# Substitutions in a minibinder for a Planctomycetia phosphatase

The target is a dual specificity phosphatase catalytic domain-containing protein from Planctomycetia.

Target sequence: MIRDIFQNRLLISDAVSARDLKSIYDQDIAAVVDLAANEPPAVLGRDIIYCRFPLHDDESNTDEMLTAAIQCLRSLLQNNFRILVACSAGMSRSPTIAAAAISMMSGESLQDCLLSISSQVPHDVSPSLLESVVHICEKLGHDS

Starting binder sequence: MSVEEEVRRYLRELDGEPVFSIQRATQLLILLVRAKRSGDLSPEVRREAIRKLEEINRYNGGAYSQISRMIEELRAKL

A model of the two together, with the target as the first chain:
């Protein structure tokens, strides 16, 4: 199921919905950010931006992979694309990365962004993934 | 206010709540992650957080793995 979490510009889904071309076109989605390391890459139309960052739902992701995913999503948001961010279940990796990207774009705290998303969609965020993402957000804010 | 003081305050707020929501648990989880990173969480506050998380877990019938995972992480530091 695809759910809007930010101003009709950012949506979250599971892996099945992110591979359903009819739904993607019906929702006017221009970009898909695919975070599911445990799912095969999507096969999408050539006119859709497809960015795959194979994240694990734990502490094992490199800082570089997390940074790339967050900054890619931030850049797409800044350029007003209508974006679908997805992982396997849509409950941990995608809400966490989405919160980070919104936080980096808006200046709002990661905590406030994640709480806002968590009030709108089902979630079950991995604490060890969240800890890694908090670290990345601190680095990115610190280096500004 | 230190992150540990934020955790203590939030635990007291939860004690006054008649209903536990997953959103309230998520807020506690975020605070605990921040406290873990700072290294400032005393053993006493860790035990209180574990007790509260166990209560929330029972209330929700164990439906949210994020709660069980946080309990495991807090216990590993005791």
């Amino acid at each position: 199921m695809i759910r809007d979490i930010f101003q009709n510009r950012l949506l979250i889904s599971d892996a099945v919905s992110a591979r359903d071309l009819k739904s993607i076109y019906d929702q006017d989605i221009a970009a898909v950010v695919d975070l599911a390391a445990n799912e095969p890459p999507a096969v999408l139309g050539r006119d859709i931006i497809y960015c795959r960052f194979p994240l694990h739902d734990d502490e094992s992701n490199t800082d570089e992979m997390l940074t790339a995913a967050i900054q890619c999503l931030r850049s797409l948001l800044q350029n007003n694309f209508r974006i679908l961010v997805a992982c396997s279940a849509g409950m941990s990796r995608s809400p966490t990365i989405a919160a980070a990207a919104i936080s980096m774009m808006s200046g709002e705290s990661l905590q406030d962004c994640l709480l806002s998303i968590s009030s709108q969609v089902p979630h079950d965020v991995s604490p060890s993934l969240l800890e890694s993402v908090v670290h990345i957000c601190e680095k990115l804010g610190h280096d500004s | 206010m230190s992150v540990e003081e934020e955790v203590r305050r939030y635990l007291r707020e939860l004690d006054g709540e008649p209903v536990f929501s997953i959103q309230r648990a998520t807020q506690l989880l975020i605070l605990l992650v921040r406290a873990k990173r700072s290294g400032d969480l005393s053993p006493e506050v860790r035990r209180e957080a574990i007790r509260k998380l166990e209560e929330i877990n029972r209330y929700n019938g164990g439906a949210y793995s994020q709660i069980s995972r946080m309990i495991e992480e807090l216990r590993a530091k005791l």

All structures and binding outcomes here are computed predictions, not measurements.

1. Does Tyr64Met, in a binder loop, weaken the interaction with the target? Result: Yes, it is predicted to weaken it greatly. Tyr64 only grazes target His123 and Asp124, yet with methionine the binder cannot be placed reliably. Such light contacts do not explain so large a loss. The template, meaning the best design so far, remains the starting sequence.

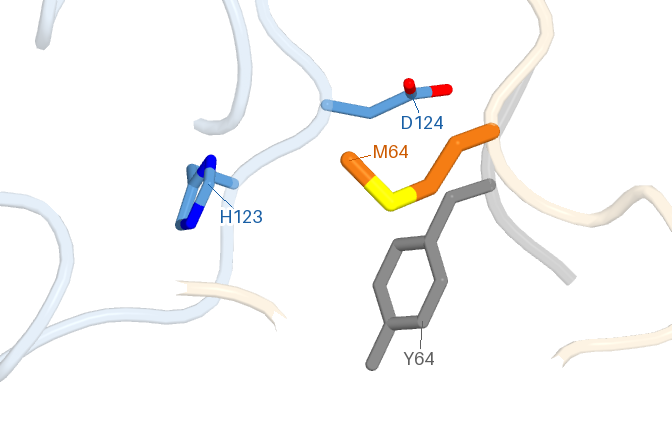
Tyr64Met beside target His123 and Asp124, with the old side chain gray, the new one orange and target residues blue. The close-ups each come from a single predicted structure, whose polar contacts are dashed; some don't hold up in repeat predictions, and the text doesn't count them.

2. How does Gln66Met, in binder helix 4, affect recognition of the target? Result: Predicted recognition improves. Methionine gives up glutamine's hydrogen bond to the target Val125 backbone, keeps the packing and backbone hydrogen bond with Asp124, and adds contact with His123. A flexible, nonpolar chain may fit this target loop better. Elsewhere, binder Glu73 gains a hydrogen bond to the target Ser128 backbone, and binder Lys36 loses its packing against target Glu131. This design becomes the template.

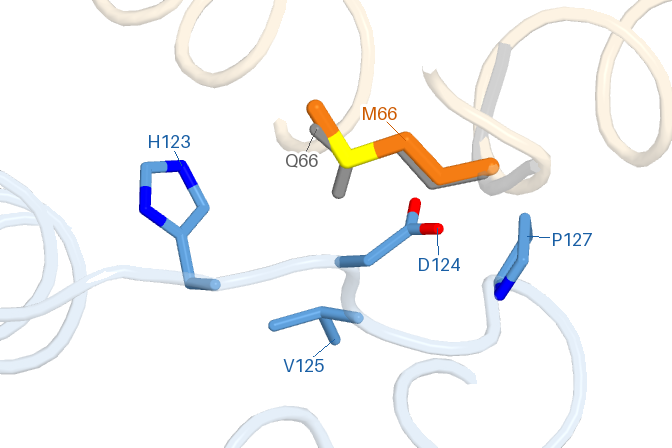
Gln66Met with target His123, Asp124, Val125 and Pro127.

3. Which better describes the design with Gln23Val in binder helix 2: stronger than the template, or weaker? Result: Weaker, as modelled. Gln23 hydrogen-bonds to the target Leu115 backbone and rests against Ser118 and Ser119. Valine keeps only the Ser119 contact, probably because it is short and has no polar tip. The bond from binder Glu73 to target Ser128 also goes. Gln23 stays.

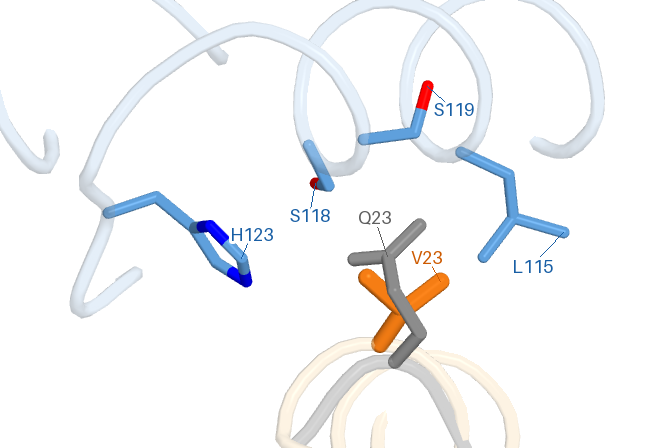
Gln23Val with target Leu115, Ser118, Ser119 and His123.

4. Do Ile22Glu, Val33Ile and Lys36His, together in binder helix 2, rate as positive, negative or null for affinity? Result: Strongly negative, by prediction. In the template, Ile22 touches target His123, Val33 sits against Pro127, Leu130 and Glu131, and Lys36 forms a salt bridge with Glu131. The design yields no dependable complex. A misplaced charge, crowding or a lost ion pair could each contribute, and all three substitutions are dropped.

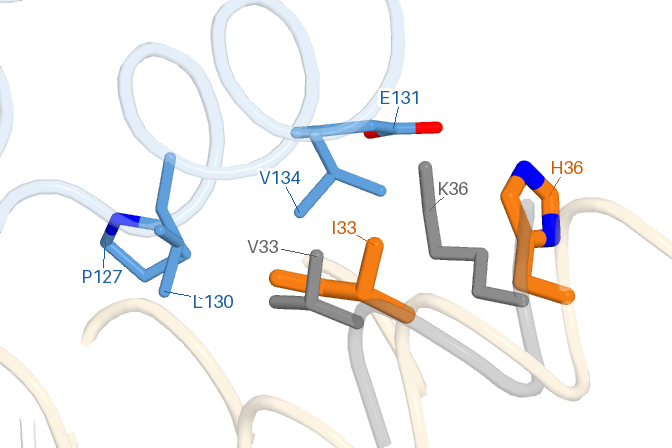
Val33Ile and Lys36His with target Pro127, Leu130, Glu131 and Val134.

5. Would the design with Leu31Tyr in binder helix 2 outcompete the template? Result: No, it is expected to lose. Leucine merely brushes target Gln111, whereas the larger tyrosine settles against it, and binder Glu73 loses its bond to target Ser128. The added contact brings no net benefit, for reasons the contacts leave unclear. Leu31 stays.

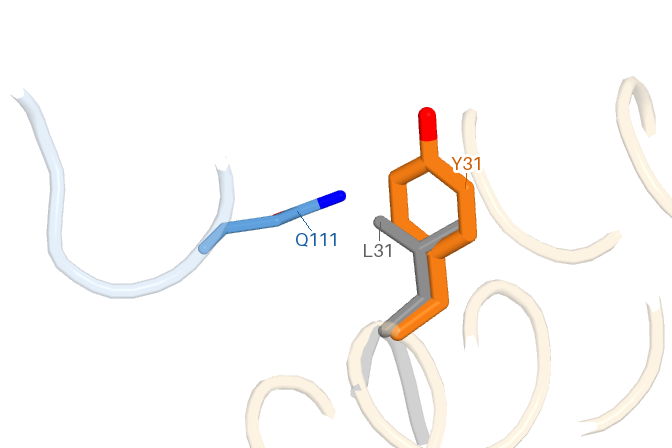
Leu31Tyr beside target Gln111.

6. What would Pro18Glu, in a binder loop, do to the strength of binding, if anything? Result: Probably nothing, according to the prediction. Neither residue makes lasting contact with the target, which may be why the new charge is tolerated. Binder Thr26 gains packing against target His123, but the template is unchanged.

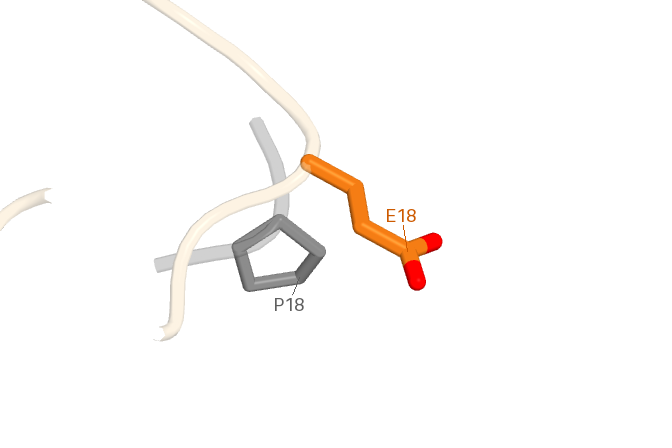
Pro18Glu, with no target residue near enough to draw.

7. Do Ile22Lys and Arg37Phe in binder helix 2, with Met70Phe in helix 4, weaken the interaction? Result: Yes, the modelled interaction is far weaker. In the template, Ile22 meets target His123 and Met70 meets Pro127. Arg37 lies along target Glu131, Val134 and His135, hydrogen-bonding to His135 and pairing with Glu138. Phenylalanine cannot supply those polar bonds, but with three substitutions and no trustworthy placement, the blame cannot be assigned. None is kept.

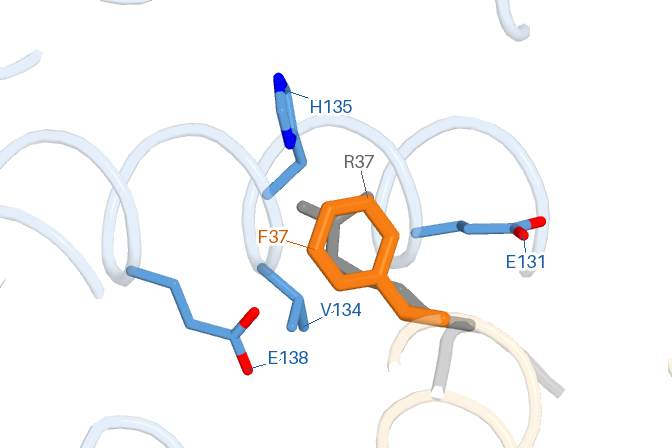
Arg37Phe with target Glu131, Val134, His135 and Glu138.

8. What is the effect of Gln27Glu, in binder helix 2, on recognition? Result: Computed recognition looks essentially the same. Both residues lean on target Leu115, suggesting that their shared shape matters more here than charge. Target His123 gains packing from binder Thr26 and loses it from binder Ile22. The template stands.

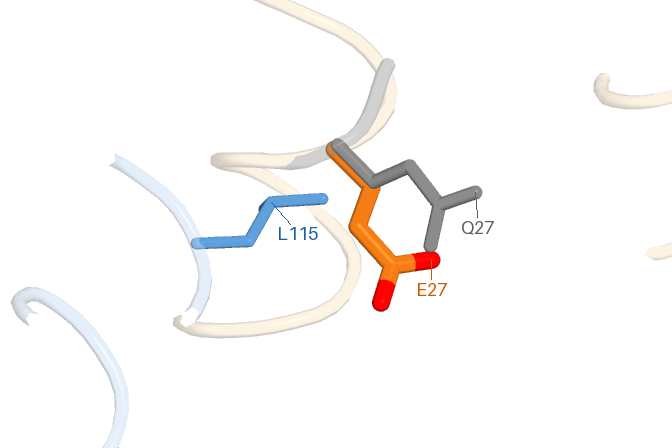
Gln27Glu beside target Leu115.

9. Is the design with Ile30Glu in binder helix 2 a stronger binder than the template, or a weaker one? Result: A much weaker one, by prediction. Ile30 nestles against target Gln111, Leu114 and Leu115, and with glutamate no convincing complex emerges. The likely reason is the cost of burying a negative charge among leucines. The substitution is discarded.

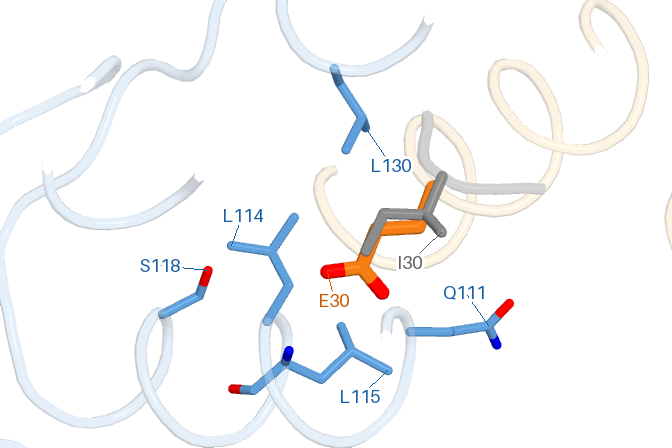
Ile30Glu laid onto the template's pose, with target Gln111, Leu114, Leu115, Ser118 and Leu130.

10. Are Gln23Tyr and Lys36His in binder helix 2, with Glu73His in helix 4, positive, negative or null for affinity? Result: Strongly negative, as computed. Tyr23 touches target Leu115 and Ser119 but lacks glutamine's bond to the Leu115 backbone. His36 scarcely reaches target Glu131, so the salt bridge goes. His73 trades a hydrogen bond to target Ser128 for one to Glu131 and rests against Pro127 and Ser128, while binder Arg69 gains contact with target Ser126. The losses may outweigh the gains, though no substitution is isolated. None carries forward.

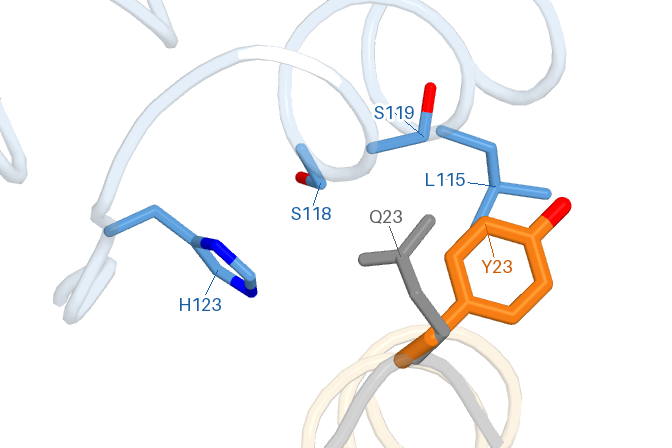
Gln23Tyr with target Leu115, Ser118, Ser119 and His123.

11. Would the design with Leu29Ile in binder helix 2 outcompete the template? Result: Yes, the prediction suggests it would. Both isomers contact target Pro127, and binder Thr26 gains packing against target His123. That gain also appears in designs 6 and 8 without benefit, so the contacts alone do not explain the improvement. Isoleucine's branching may simply fit better. This becomes the template, carrying Gln66Met and Leu29Ile.

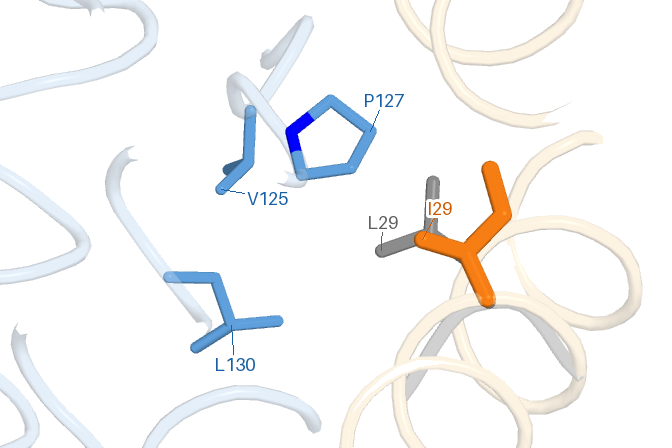
Leu29Ile with target Val125, Pro127 and Leu130.

12. What would Thr26Gln and Gln27Leu in binder helix 2, with Met66Val in helix 4, do to binding? Result: They are expected to weaken it severely. In the template, Thr26 packs against and hydrogen-bonds to target His123, Gln27 touches Leu115, and Met66 engages His123 and Asp124. The design has no reliable bound arrangement. Altering two partners of His123 at once may be responsible, but the effects cannot be separated. The template stands.

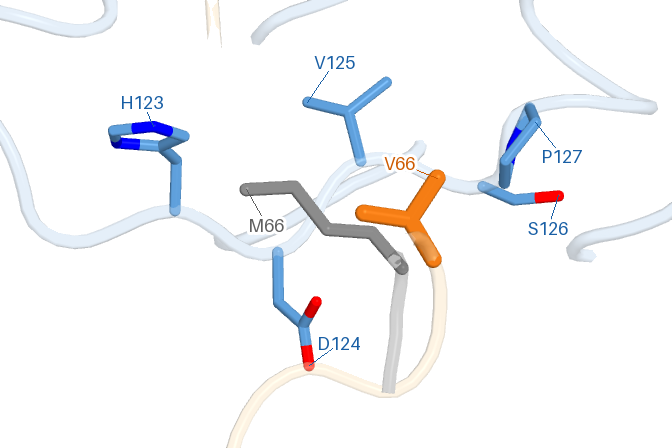
Met66Val laid onto the template's pose, with target His123 through Pro127.

13. Does Arg69Thr, in binder helix 4, weaken the interaction? Result: No, the predicted interaction is essentially unaffected. Threonine keeps the contact with target Pro127 but loses arginine's salt bridge to Asp57, and binder Glu73 loses its bond to target Ser128. Both polar links therefore seem dispensable. The substitution is not adopted.

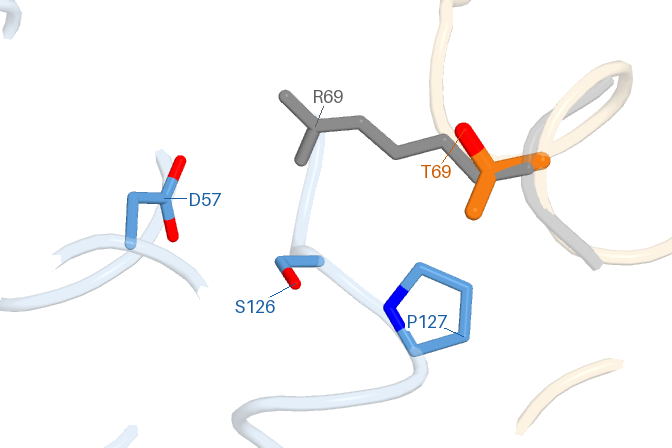
Arg69Thr with target Asp57, Ser126 and Pro127.

14. How does Glu73Gln, in binder helix 4, affect recognition? Result: Modelled recognition is about the same. Glu73 touches target Ser128 and bonds to its backbone, but sits near the like charge of target Glu131. Neutral glutamine only skims these residues and Pro127. Relief from repulsion may offset the lost contacts, or neither may matter much. Glu73 stays.

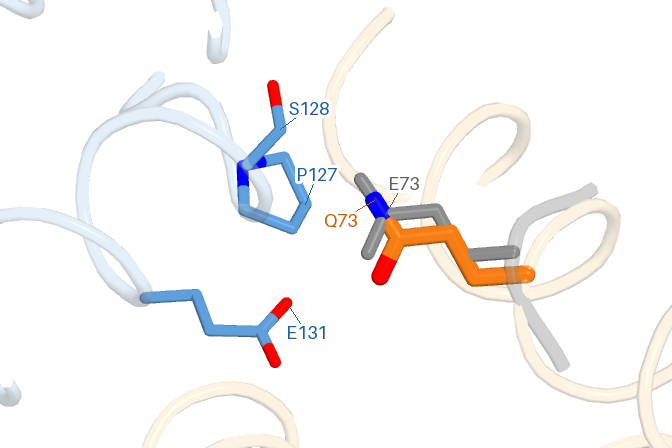
Glu73Gln with target Pro127, Ser128 and Glu131.

15. Which better describes the design with Val33Leu in binder helix 2: stronger than the template, or weaker? Result: Far weaker, as predicted. Like valine, leucine contacts target Pro127, Leu130 and Glu131. Farther away, binder Gln23 loses its hydrogen bonds to target Leu115 and Ser118 and its contact with Ser119, bonding to the Ser118 backbone instead. Binder Arg69 also gains contact with target Ser126. These distant changes suggest that the extra bulk shifts the binder's seating. Val33 stays.

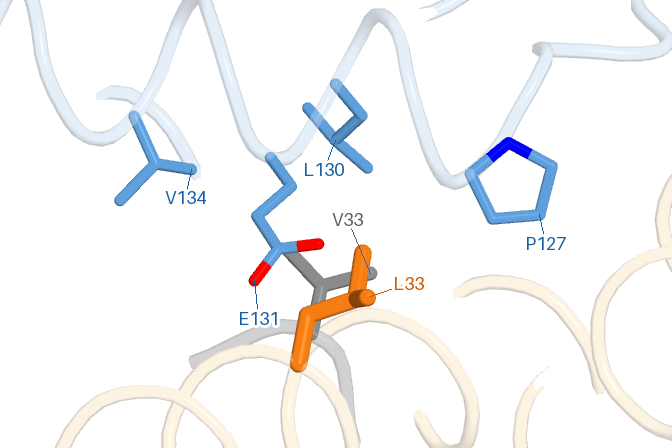
Val33Leu with target Pro127, Leu130, Glu131 and Val134.

16. Do Leu31Val and Arg34Pro in binder helix 2, with Met66Ile in helix 4, rate as positive, negative or null? Result: Strongly negative for predicted affinity. In the template, Leu31 grazes target Gln111, Arg34 hydrogen-bonds to it, and Met66 lies against His123 and Asp124. The new design cannot be positioned with confidence. Proline tends to break helices and cannot make arginine's bond, but either accompanying substitution could also be harmful. All are dropped.

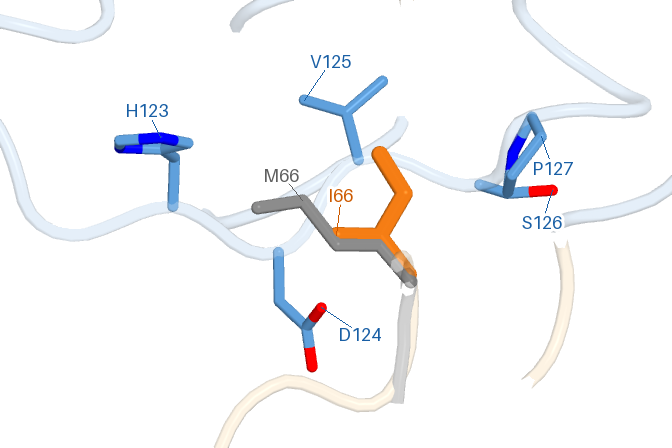
Met66Ile laid onto the template's pose, with target His123 through Pro127.

17. Would a design with Gln27Glu and Ile30Phe in binder helix 2, plus Arg69Glu in helix 4, outcompete the template? Result: Yes, it is predicted to. Phe30 keeps contact with target Gln111 and Leu114, leaves Leu115, and reaches Leu110 and Leu130, while Glu27 still rests on Leu115. Glu69 retains target Pro127 without the Asp57 salt bridge, and binder Glu73 loses its bond to target Ser128. Broader coverage of the leucine patch by the aromatic ring is a plausible explanation, but Ile30Phe is not tested alone, so the credit belongs to the set. All three enter the template.

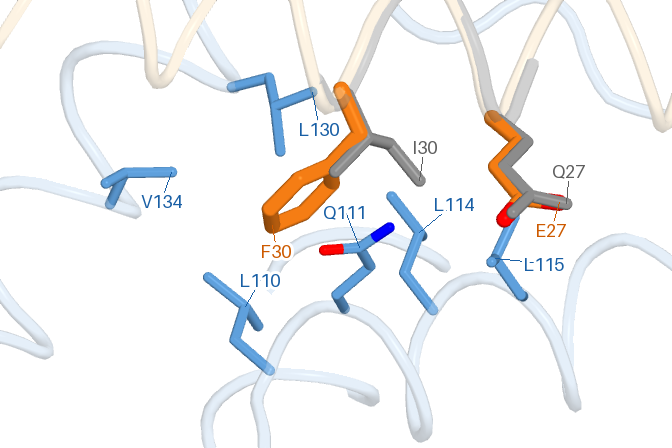
Ile30Phe and Gln27Glu with target Leu110, Gln111, Leu114, Leu115, Leu130 and Val134.

18. What would Pro43Ala, in binder helix 3, do to the strength of binding, if anything? Result: Probably nothing, as modelled. Neither proline nor alanine engages the target consistently, so the interface appears indifferent to this swap. Pro43 stays.

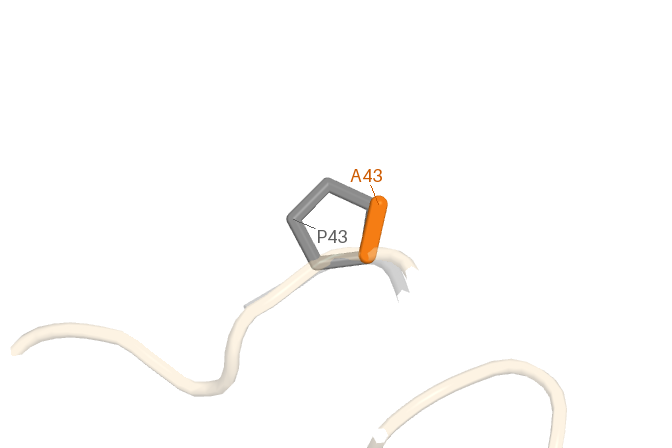
Pro43Ala, with no target residue near enough to draw.

19. Does Met66Ile alone, in binder helix 4, weaken the interaction? Result: Yes, the computed interaction is much weaker. Met66 now spans target His123, Asp124 and Pro127, with a backbone hydrogen bond to Asp124, whereas isoleucine gives no credible complex. Unbranched glutamine and methionine are both accommodated, so branching next to the backbone may spoil the fit. That could also contribute in designs 12 and 16. Met66 stays.

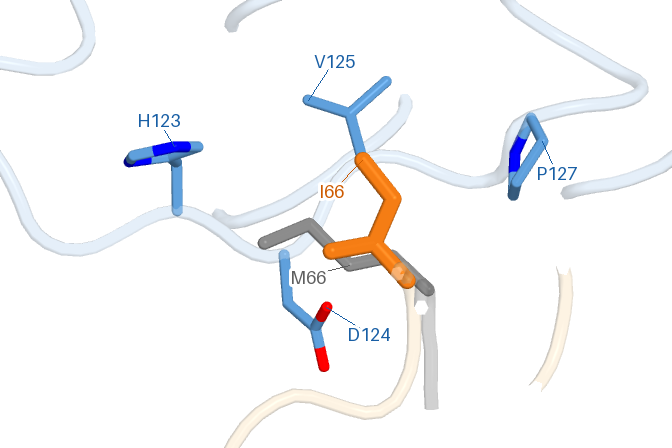
Met66Ile with target His123, Asp124, Val125 and Pro127.

The best overall is design 17, which carries Gln27Glu, Leu29Ile, Ile30Phe, Gln66Met and Arg69Glu. It is predicted to bind far better than the starting design, and its interface is modelled with confidence.

Final binder sequence: MSVEEEVRRYLRELDGEPVFSIQRATELIFLLVRAKRSGDLSPEVRREAIRKLEEINRYNGGAYSMISEMIEELRAKL

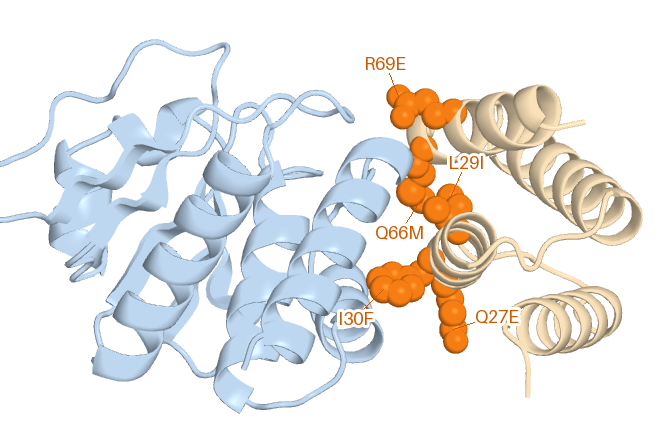
The whole final complex, with the target pale blue, the binder pale orange and side chains that differ from the start as orange spheres.

What does this target want from a binder? The predictions favor closely fitted nonpolar side chains on binder helices 2 and 4. Position 30 suits a hydrophobic residue against the target's leucine patch, with phenylalanine in the best combination. Position 66 suits long, unbranched methionine along target His123, Asp124 and Pro127. Beside target Pro127, isoleucine is preferred to leucine at binder position 29, and compact valine to leucine at 33.

Around this core, the predictions favor binder Gln23, whose polar tip reaches the target Leu115 backbone, and Tyr64, beside target Asp124. The best design also keeps hydrogen bonds from binder Thr26, Arg34 and Ser65 to target His123, Gln111 and Asp124, respectively, and salt bridges from binder Lys36 and Arg37 to target Glu131 and Glu138, although none of these is tested singly. Binder positions 18, 27, 43, 69 and 73 tolerate the single substitutions tried.

The predictions disfavor a negative charge at binder position 30, branching next to the backbone at 66, extra bulk at 33, a short nonpolar residue at 23, tyrosine at 31 and methionine in place of Tyr64.